# Fitting a nanobody to the S1 domain of general stress protein 13

The starting design is a nanobody (VHH) with no reliably modelled position on its target, the S1 motif domain of Bacillus subtilis general stress protein 13. All structures and binding effects here are computed, not measured, and may be mistaken.

Target sequence: GSVYTGKVTGLQAYGAFVALDEETQGLVHISEVTHGFVKDINEHLSVGDEVQVKVLAVDEEKGKISLSIR

Starting nanobody: QVQLQESGGGLVQAGGSLRLSCTTSGFTDDFYVLSWFRQAPGEEREFVGEISGVSGRTRYADSVKGRFTISRDNAKNTFYLQMNSLKTEDTAVYYCARMELSFNPLGGSEYDPWGQGTQVTVSS

Predicted structure:
Amino acid sequence: GSVYTGKVTGLQAYGAFVALDEETQGLVHISEVTHGFVKDINEHLSVGDEVQVKVLAVDEEKGKISLSIR
Amino acid sequence: QVQLQESGGGLVQAGGSLRLSCTTSGFTDDFYVLSWFRQAPGEEREFVGEISGVSGRTRYADSVKGRFTISRDNAKNTFYLQMNSLKTEDTAVYYCARMELSFNPLGGSEYDPWGQGTQVTVSS
């Protein structure tokens, strides 16, 4: 449940990479950018944007962090 | 190894409904997207909709929004595409496909694997 402030560091057609700190980064899938349908992630986010994110899932062994902007 | 198999296709009258299934095996985590595509003869494969493994959130192409619903039954390792208010233009071979989420900003992601497809024919 906690909300974190992150910074968008990269964009792909399927989602955005968001840094939570200097060593921690997660992925916001395109379906997690807003409550509505997102056709083109570039119309909603830009590299450098600060966003509020919630952690959906973590796999510490493989270093995977799934995030949501909602 | 990940495998996908579609089923449930058939002939249906316009205005009718049909539910497709995508039976899965070999999924080891939730970091994926399961997507439905369709392809009519002579046309390119078209995105229909998808469901996130992590959140269960769905999204849909504009052409099917409000008529199609994707759902998941974990106990049966199966994803569903519920198609309502079918139109003749929905006639196509329907595929399910899996994309593993890439957590490397310099990497890409592709759909792999794809199912074999199931034919849906909507008659007027």

Residues are numbered sequentially along each chain, not by an antibody scheme. Each mutant is compared with the parent sequence, meaning the best design so far.

## S52L

Problem: What happens when the binder's Ser52, in CDR2, becomes leucine?

Solution: S52L scores above the starting design and becomes the parent sequence. The nanobody now takes a definite position, with Leu52 against target His29 and Glu32. The larger side chain probably supplies a packing surface that serine lacks.

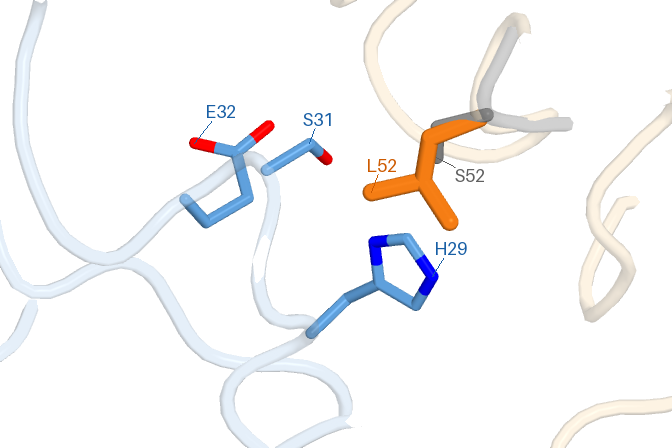
S52L is shown with the old side chain in gray, the new one in orange, and target His29, Ser31 and Glu32 in blue. Dashes in these pictures mark polar contacts in a single prediction; some don't hold up in repeat predictions, and the text doesn't count them.

## V54L/S55V

Problem: How does CDR2 respond to leucine at 54 together with valine at 55?

Solution: V54L/S55V scores far below the parent sequence and cannot be placed reliably. Val54 rested against target Leu56, Ala57 and Ser66, while Ser55 hydrogen-bonded to target Glu32. Leucine may crowd the first site, and a valine side chain cannot make that bond; either replacement could be responsible.

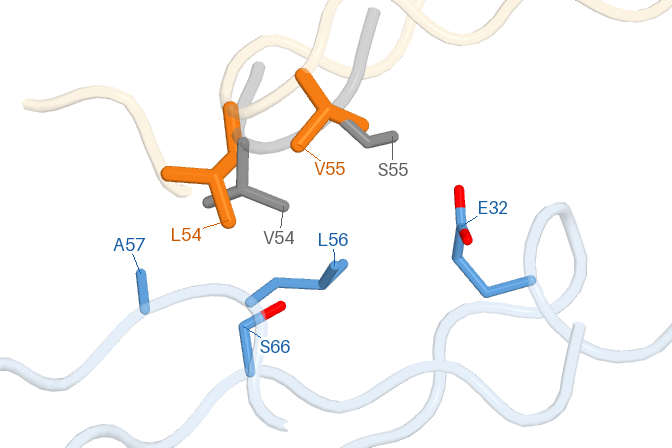
V54L/S55V is shown with target Glu32, Leu56, Ala57 and Ser66.

## F31Q

Problem: What follows from exchanging Phe31 in CDR1 for glutamine?

Solution: F31Q falls far below the parent sequence, leaving no dependable pose. The phenyl ring lay across target Ala57, Val58, Asp59, Lys64 and Ser66. A flexible, polar amide is probably a poor substitute for that broad, flat surface.

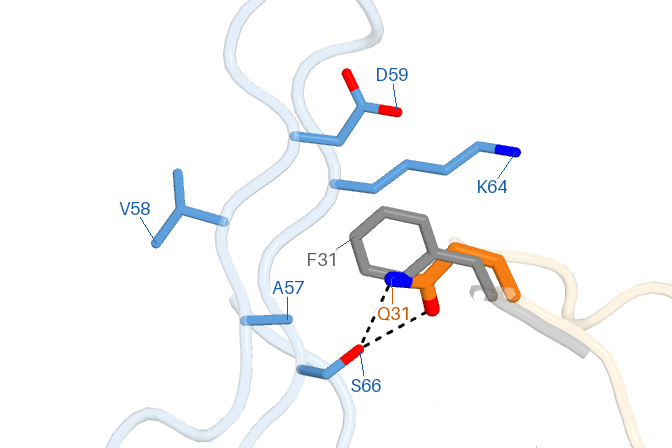
F31Q appears beside target Ala57, Val58, Asp59, Lys64 and Ser66.

## L52Y/L106G

Problem: How does tyrosine at 52 in CDR2 fare alongside glycine at 106 in CDR3?

Solution: Scoring slightly above the parent sequence, L52Y/L106G takes its place. Tyr52 keeps leucine's contacts with target His29 and Glu32 and adds a hydrogen bond to target Ser66. Neither residue at 106 touches the target consistently. Elsewhere, binder Asp29 gains a salt bridge to target Lys62 and binder Val33 meets target His29, though some other packing is lost. This pair alone cannot show which replacement helps.

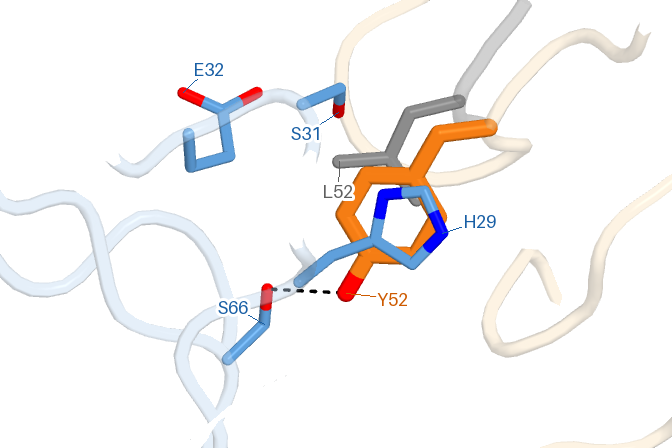
L52Y is drawn with target His29, Ser31, Glu32 and Ser66.

## R59M/F103E

Problem: What is the effect of methionine at 59 in CDR2 plus glutamate at 103 in CDR3?

Solution: R59M/F103E scores below the parent sequence. Met59 still meets target Ile30, Ser31 and Phe37 but lacks arginine's hydrogen bond to the target's Val38 backbone. Glu103 contacts target Gln25 and Gly26, abandoning the ring's packing against Leu27, Lys64 and Ile65. Either loss may outweigh the contacts gained elsewhere.

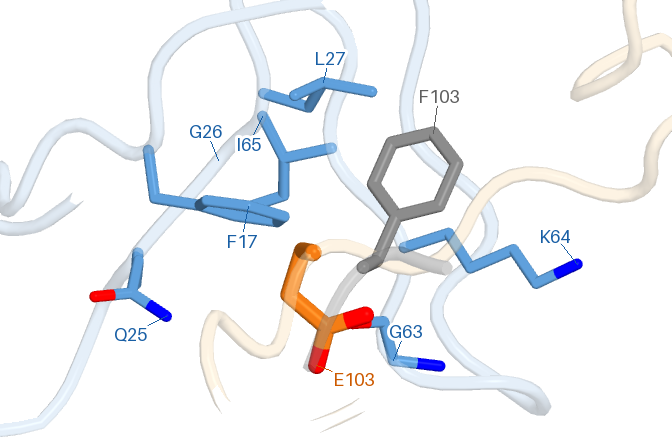
F103E is shown among target residues including Gln25, Gly26, Leu27, Lys64 and Ile65.

## F31Y

Problem: What does adding a hydroxyl to the binder's Phe31 do?

Solution: F31Y lands slightly below the parent sequence. Tyrosine keeps target Asp59 and Lys64 but loses Ala57, Val58 and Ser66. The much milder cost compared with glutamine suggests that the ring matters most, with the hydroxyl disturbing its fit a little.

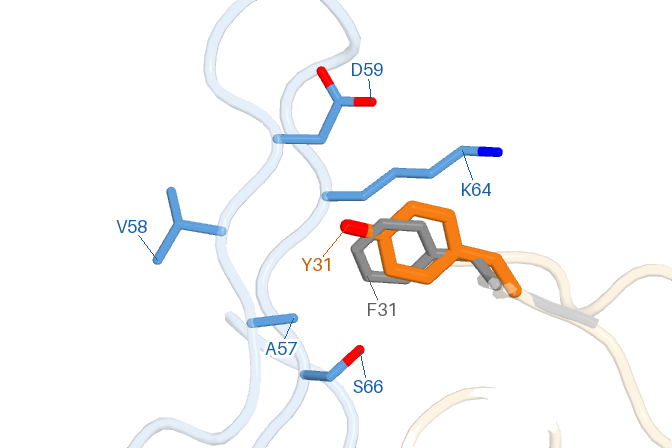
F31Y appears with target Ala57, Val58, Asp59, Lys64 and Ser66.

## P105F

Problem: How does phenylalanine compare with Pro105 in CDR3?

Solution: P105F scores about level with the parent sequence and is not kept. Proline touched target Phe17 and Gln25; phenylalanine reaches Gly10, Gln12 and Phe17. Losses elsewhere, including binder Asp29's salt bridge to target Lys62, may offset the new packing.

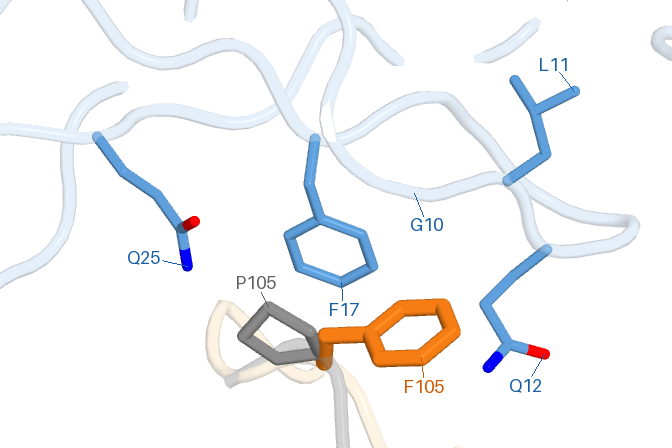
P105F is drawn beside target Gly10, Leu11, Gln12, Phe17 and Gln25.

## Y52S/S109A

Problem: What if binder position 52 returns to serine while Ser109 in CDR3 becomes alanine?

Solution: Y52S/S109A drops far below the parent sequence, and its placement becomes uncertain. Tyr52 engaged target His29, Glu32 and Ser66, while Ser109 touched target Tyr14. The starting design also had Ser52 and no settled pose, which points toward position 52 without proving it.

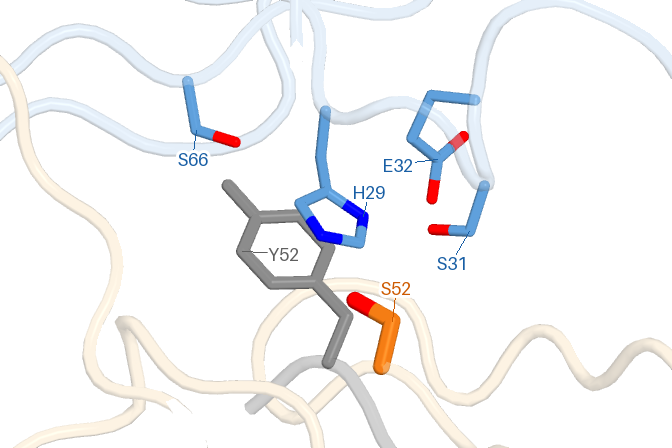
Y52S is shown with target His29, Ser31, Glu32 and Ser66.

## R57D/N104E

Problem: How do acidic residues fare at 57 in CDR2 and 104 in CDR3?

Solution: R57D/N104E roughly ties with the parent sequence, which stays. Arg57 formed a salt bridge with target Glu32 while lying near the like-charged target Arg70. Asp57 reverses this, pairing with Arg70 and sitting near Glu32, so attraction plausibly offsets repulsion either way. Position 104 only grazes target Phe17, before and after.

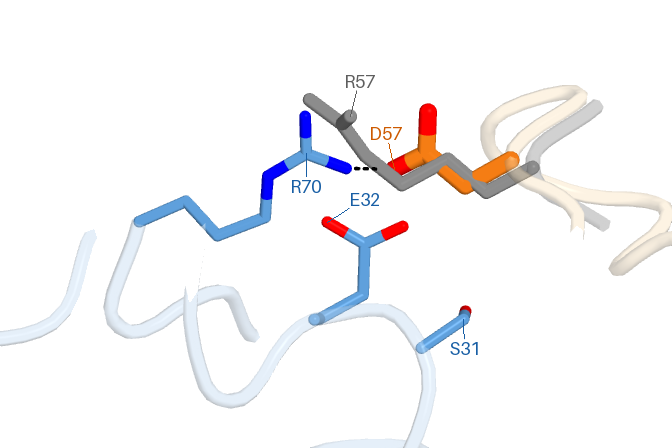
R57D appears with target Ser31, Glu32 and Arg70.

## P105I

Problem: What does isoleucine do in place of the binder's Pro105?

Solution: P105I scores on a par with the parent sequence, so proline remains. Isoleucine keeps target Phe17 and Gln25, adds target Thr9, and makes a backbone hydrogen bond to target Gln12, while binder Phe31 and Arg57 lose some packing. This site seems to tolerate different hydrophobic shapes without rewarding size.

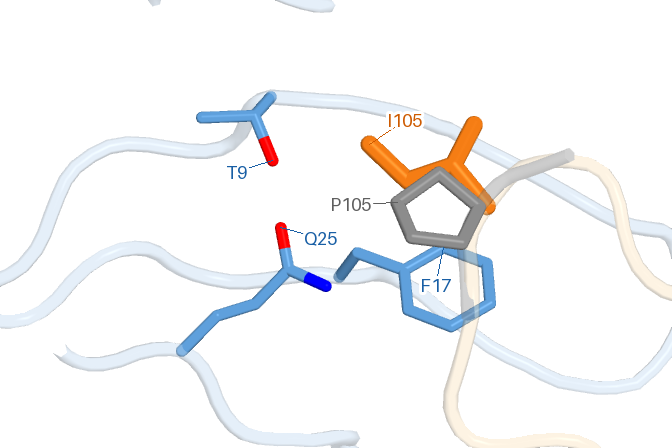
P105I is drawn with target Thr9, Phe17 and Gln25.

## V33H

Problem: What happens when Val33 in CDR1 becomes histidine?

Solution: V33H scores far above the parent sequence and is carried forward. Valine simply leaned on target His29; histidine both packs against it and hydrogen-bonds to it, as an imidazole ring can. Binder Met99 also gains contact with target Tyr14. These additions probably outweigh the packing that binder Phe31 gives up.

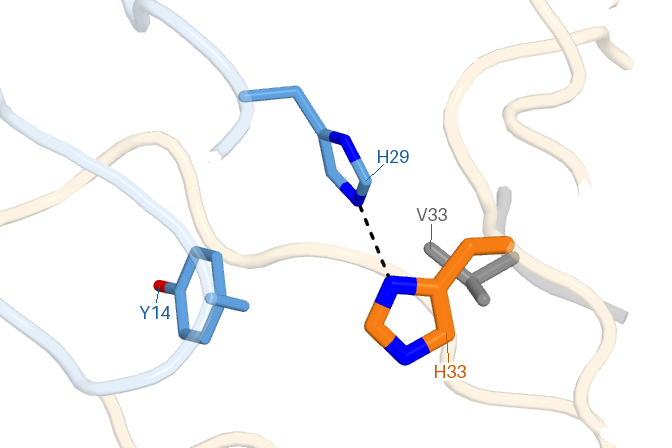
V33H is shown beside target Tyr14 and His29.

## V54T

Problem: How does threonine compare with Val54 in CDR2?

Solution: With V54T, the design scores far below the parent sequence and has no trustworthy pose. Valine nestled against target Leu56 and Ser66. Threonine has nearly the same shape but trades a methyl for a hydroxyl, suggesting that this spot needs a nonpolar surface.

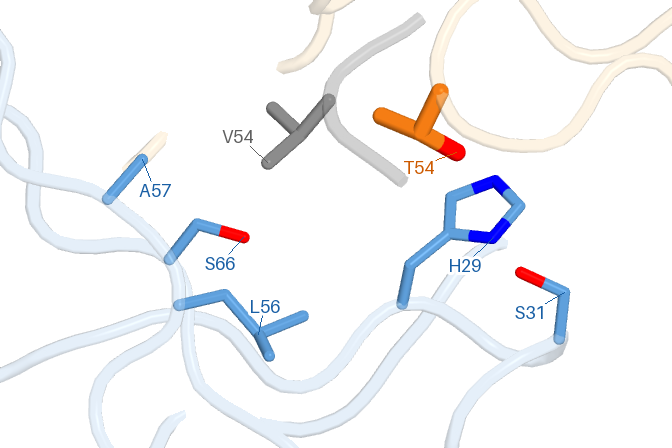
V54T appears with target His29, Ser31, Leu56, Ala57 and Ser66.

## R57Y

Problem: What results from putting tyrosine in place of the binder's Arg57?

Solution: R57Y ends up far below the parent sequence. Tyrosine retains only target Ser31, losing the salt bridge to Glu32 and the contact with Arg70. Binder Phe31 and His33 also lose some of their original packing. Since the mutant carrying aspartate held level, a salt bridge to either target neighbor may be what counts.

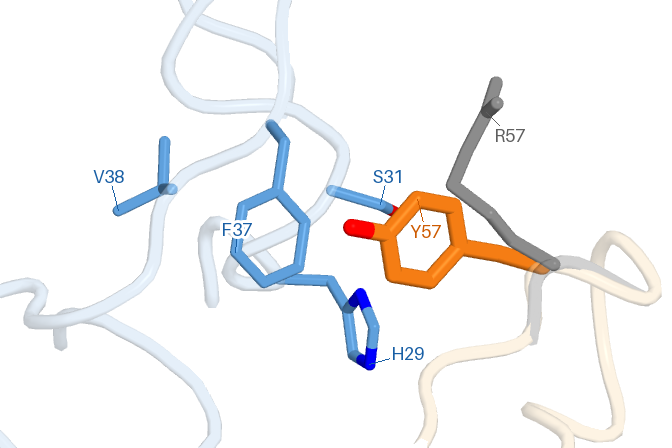
R57Y is shown with the old binder laid onto the new pose, near target His29, Ser31, Phe37 and Val38.

## Y52L

Problem: How does the design fare if binder Tyr52 alone returns to leucine?

Solution: Y52L scores below the parent sequence. Leucine still touches target His29 and Glu32 but cannot hydrogen-bond to Ser66, and binder Asp29 loses its salt bridges to target Lys62 and Lys64. With Gly106 unchanged, this isolates an advantage for tyrosine, plausibly from its hydroxyl and longer reach.

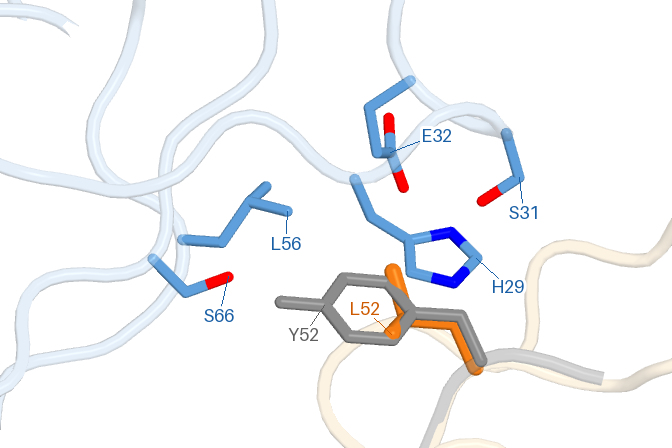
Y52L is drawn with target His29, Ser31, Glu32, Leu56 and Ser66.

## V54H

Problem: What is the effect of histidine at binder position 54?

Solution: V54H comes in far below the parent sequence. Valine's packing against target Leu56 and Ser66 gives way to glancing contact with Ala57 and Ser66, and CDR1 contacts shift too. Histidine is probably too bulky or too polar here, consistent with the leucine and threonine mutants.

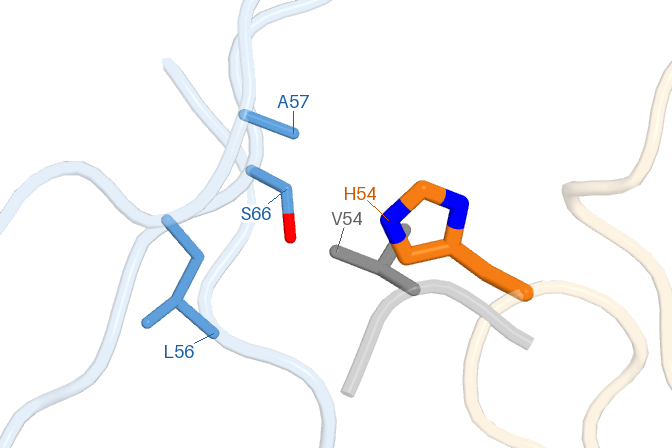
V54H appears beside target Leu56, Ala57 and Ser66.

## H33A

Problem: What happens when His33 in CDR1 becomes alanine?

Solution: H33A places the design below the parent sequence. Alanine only brushes target His29 and makes no hydrogen bond to it. This supports the inference that the histidine pairing underlies the earlier gain.

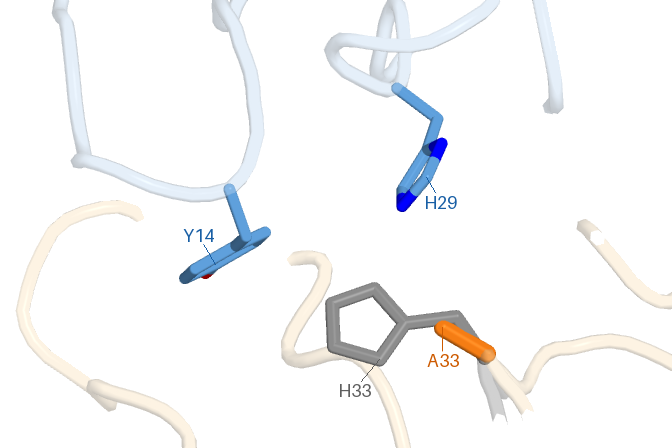
H33A is shown with target Tyr14 and His29.

## S109A

Problem: What does alanine at 109 in CDR3 do on its own?

Solution: S109A scores about even with the parent sequence and is not adopted. Both residues touch target Tyr14, so the hydroxyl seems dispensable, and the Y52S/S109A drop most likely came from position 52. Binder Arg57 trades its salt bridge with target Glu32 for a hydrogen bond to the target's Ser31 backbone, suggesting that another polar contact can stand in for that bridge.

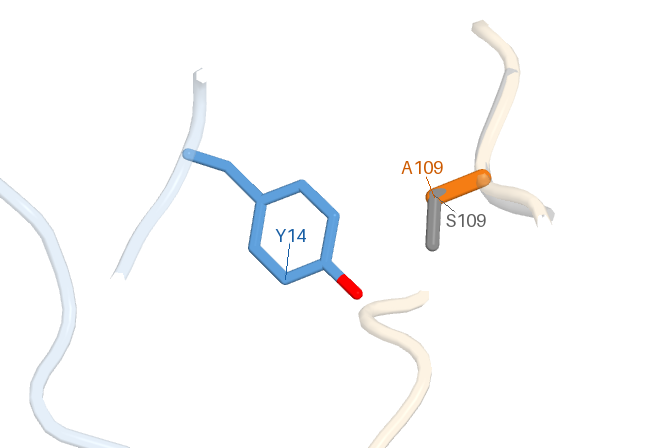
S109A is drawn beside target Tyr14.

## V33H/S52Y/L106G: what the target wants

The best design overall carries V33H/S52Y/L106G, scores far above the start, and has a confidently predicted interface.

Final nanobody: QVQLQESGGGLVQAGGSLRLSCTTSGFTDDFYHLSWFRQAPGEEREFVGEIYGVSGRTRYADSVKGRFTISRDNAKNTFYLQMNSLKTEDTAVYYCARMELSFNPGGGSEYDPWGQGTQVTVSS

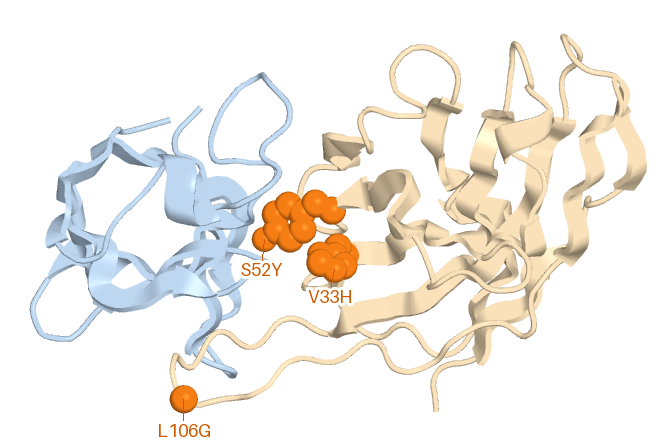
The whole final complex shows the target in pale blue, the binder in pale orange, and side chains that differ from the start as orange spheres.

The predictions favor rings that both pack and hydrogen-bond around target His29: histidine at binder position 33, and tyrosine at 52, which also reaches target Ser66. Nearby, they favor phenylalanine at 31, across target Ala57, Asp59 and Lys64, and small, nonpolar valine at 54, against target Leu56. Position 57 appears to suit a charged side chain of either sign between target Glu32 and Arg70.

In the model, binder Asp29 and Glu100 pair with target lysines, while Leu101 and Phe103 cover target Leu27. Binder Ser55, Arg59 and Phe103 look worth keeping, although each was replaced only as part of a pair. Positions 104, 105 and 109 tolerate the replacements tried.

For predicted binding, avoid polar or bulky residues at 54, removal of the rings at 31, 33 and 52, and tyrosine at 57. Extra contacts alone, as position 105 shows, need not improve a design.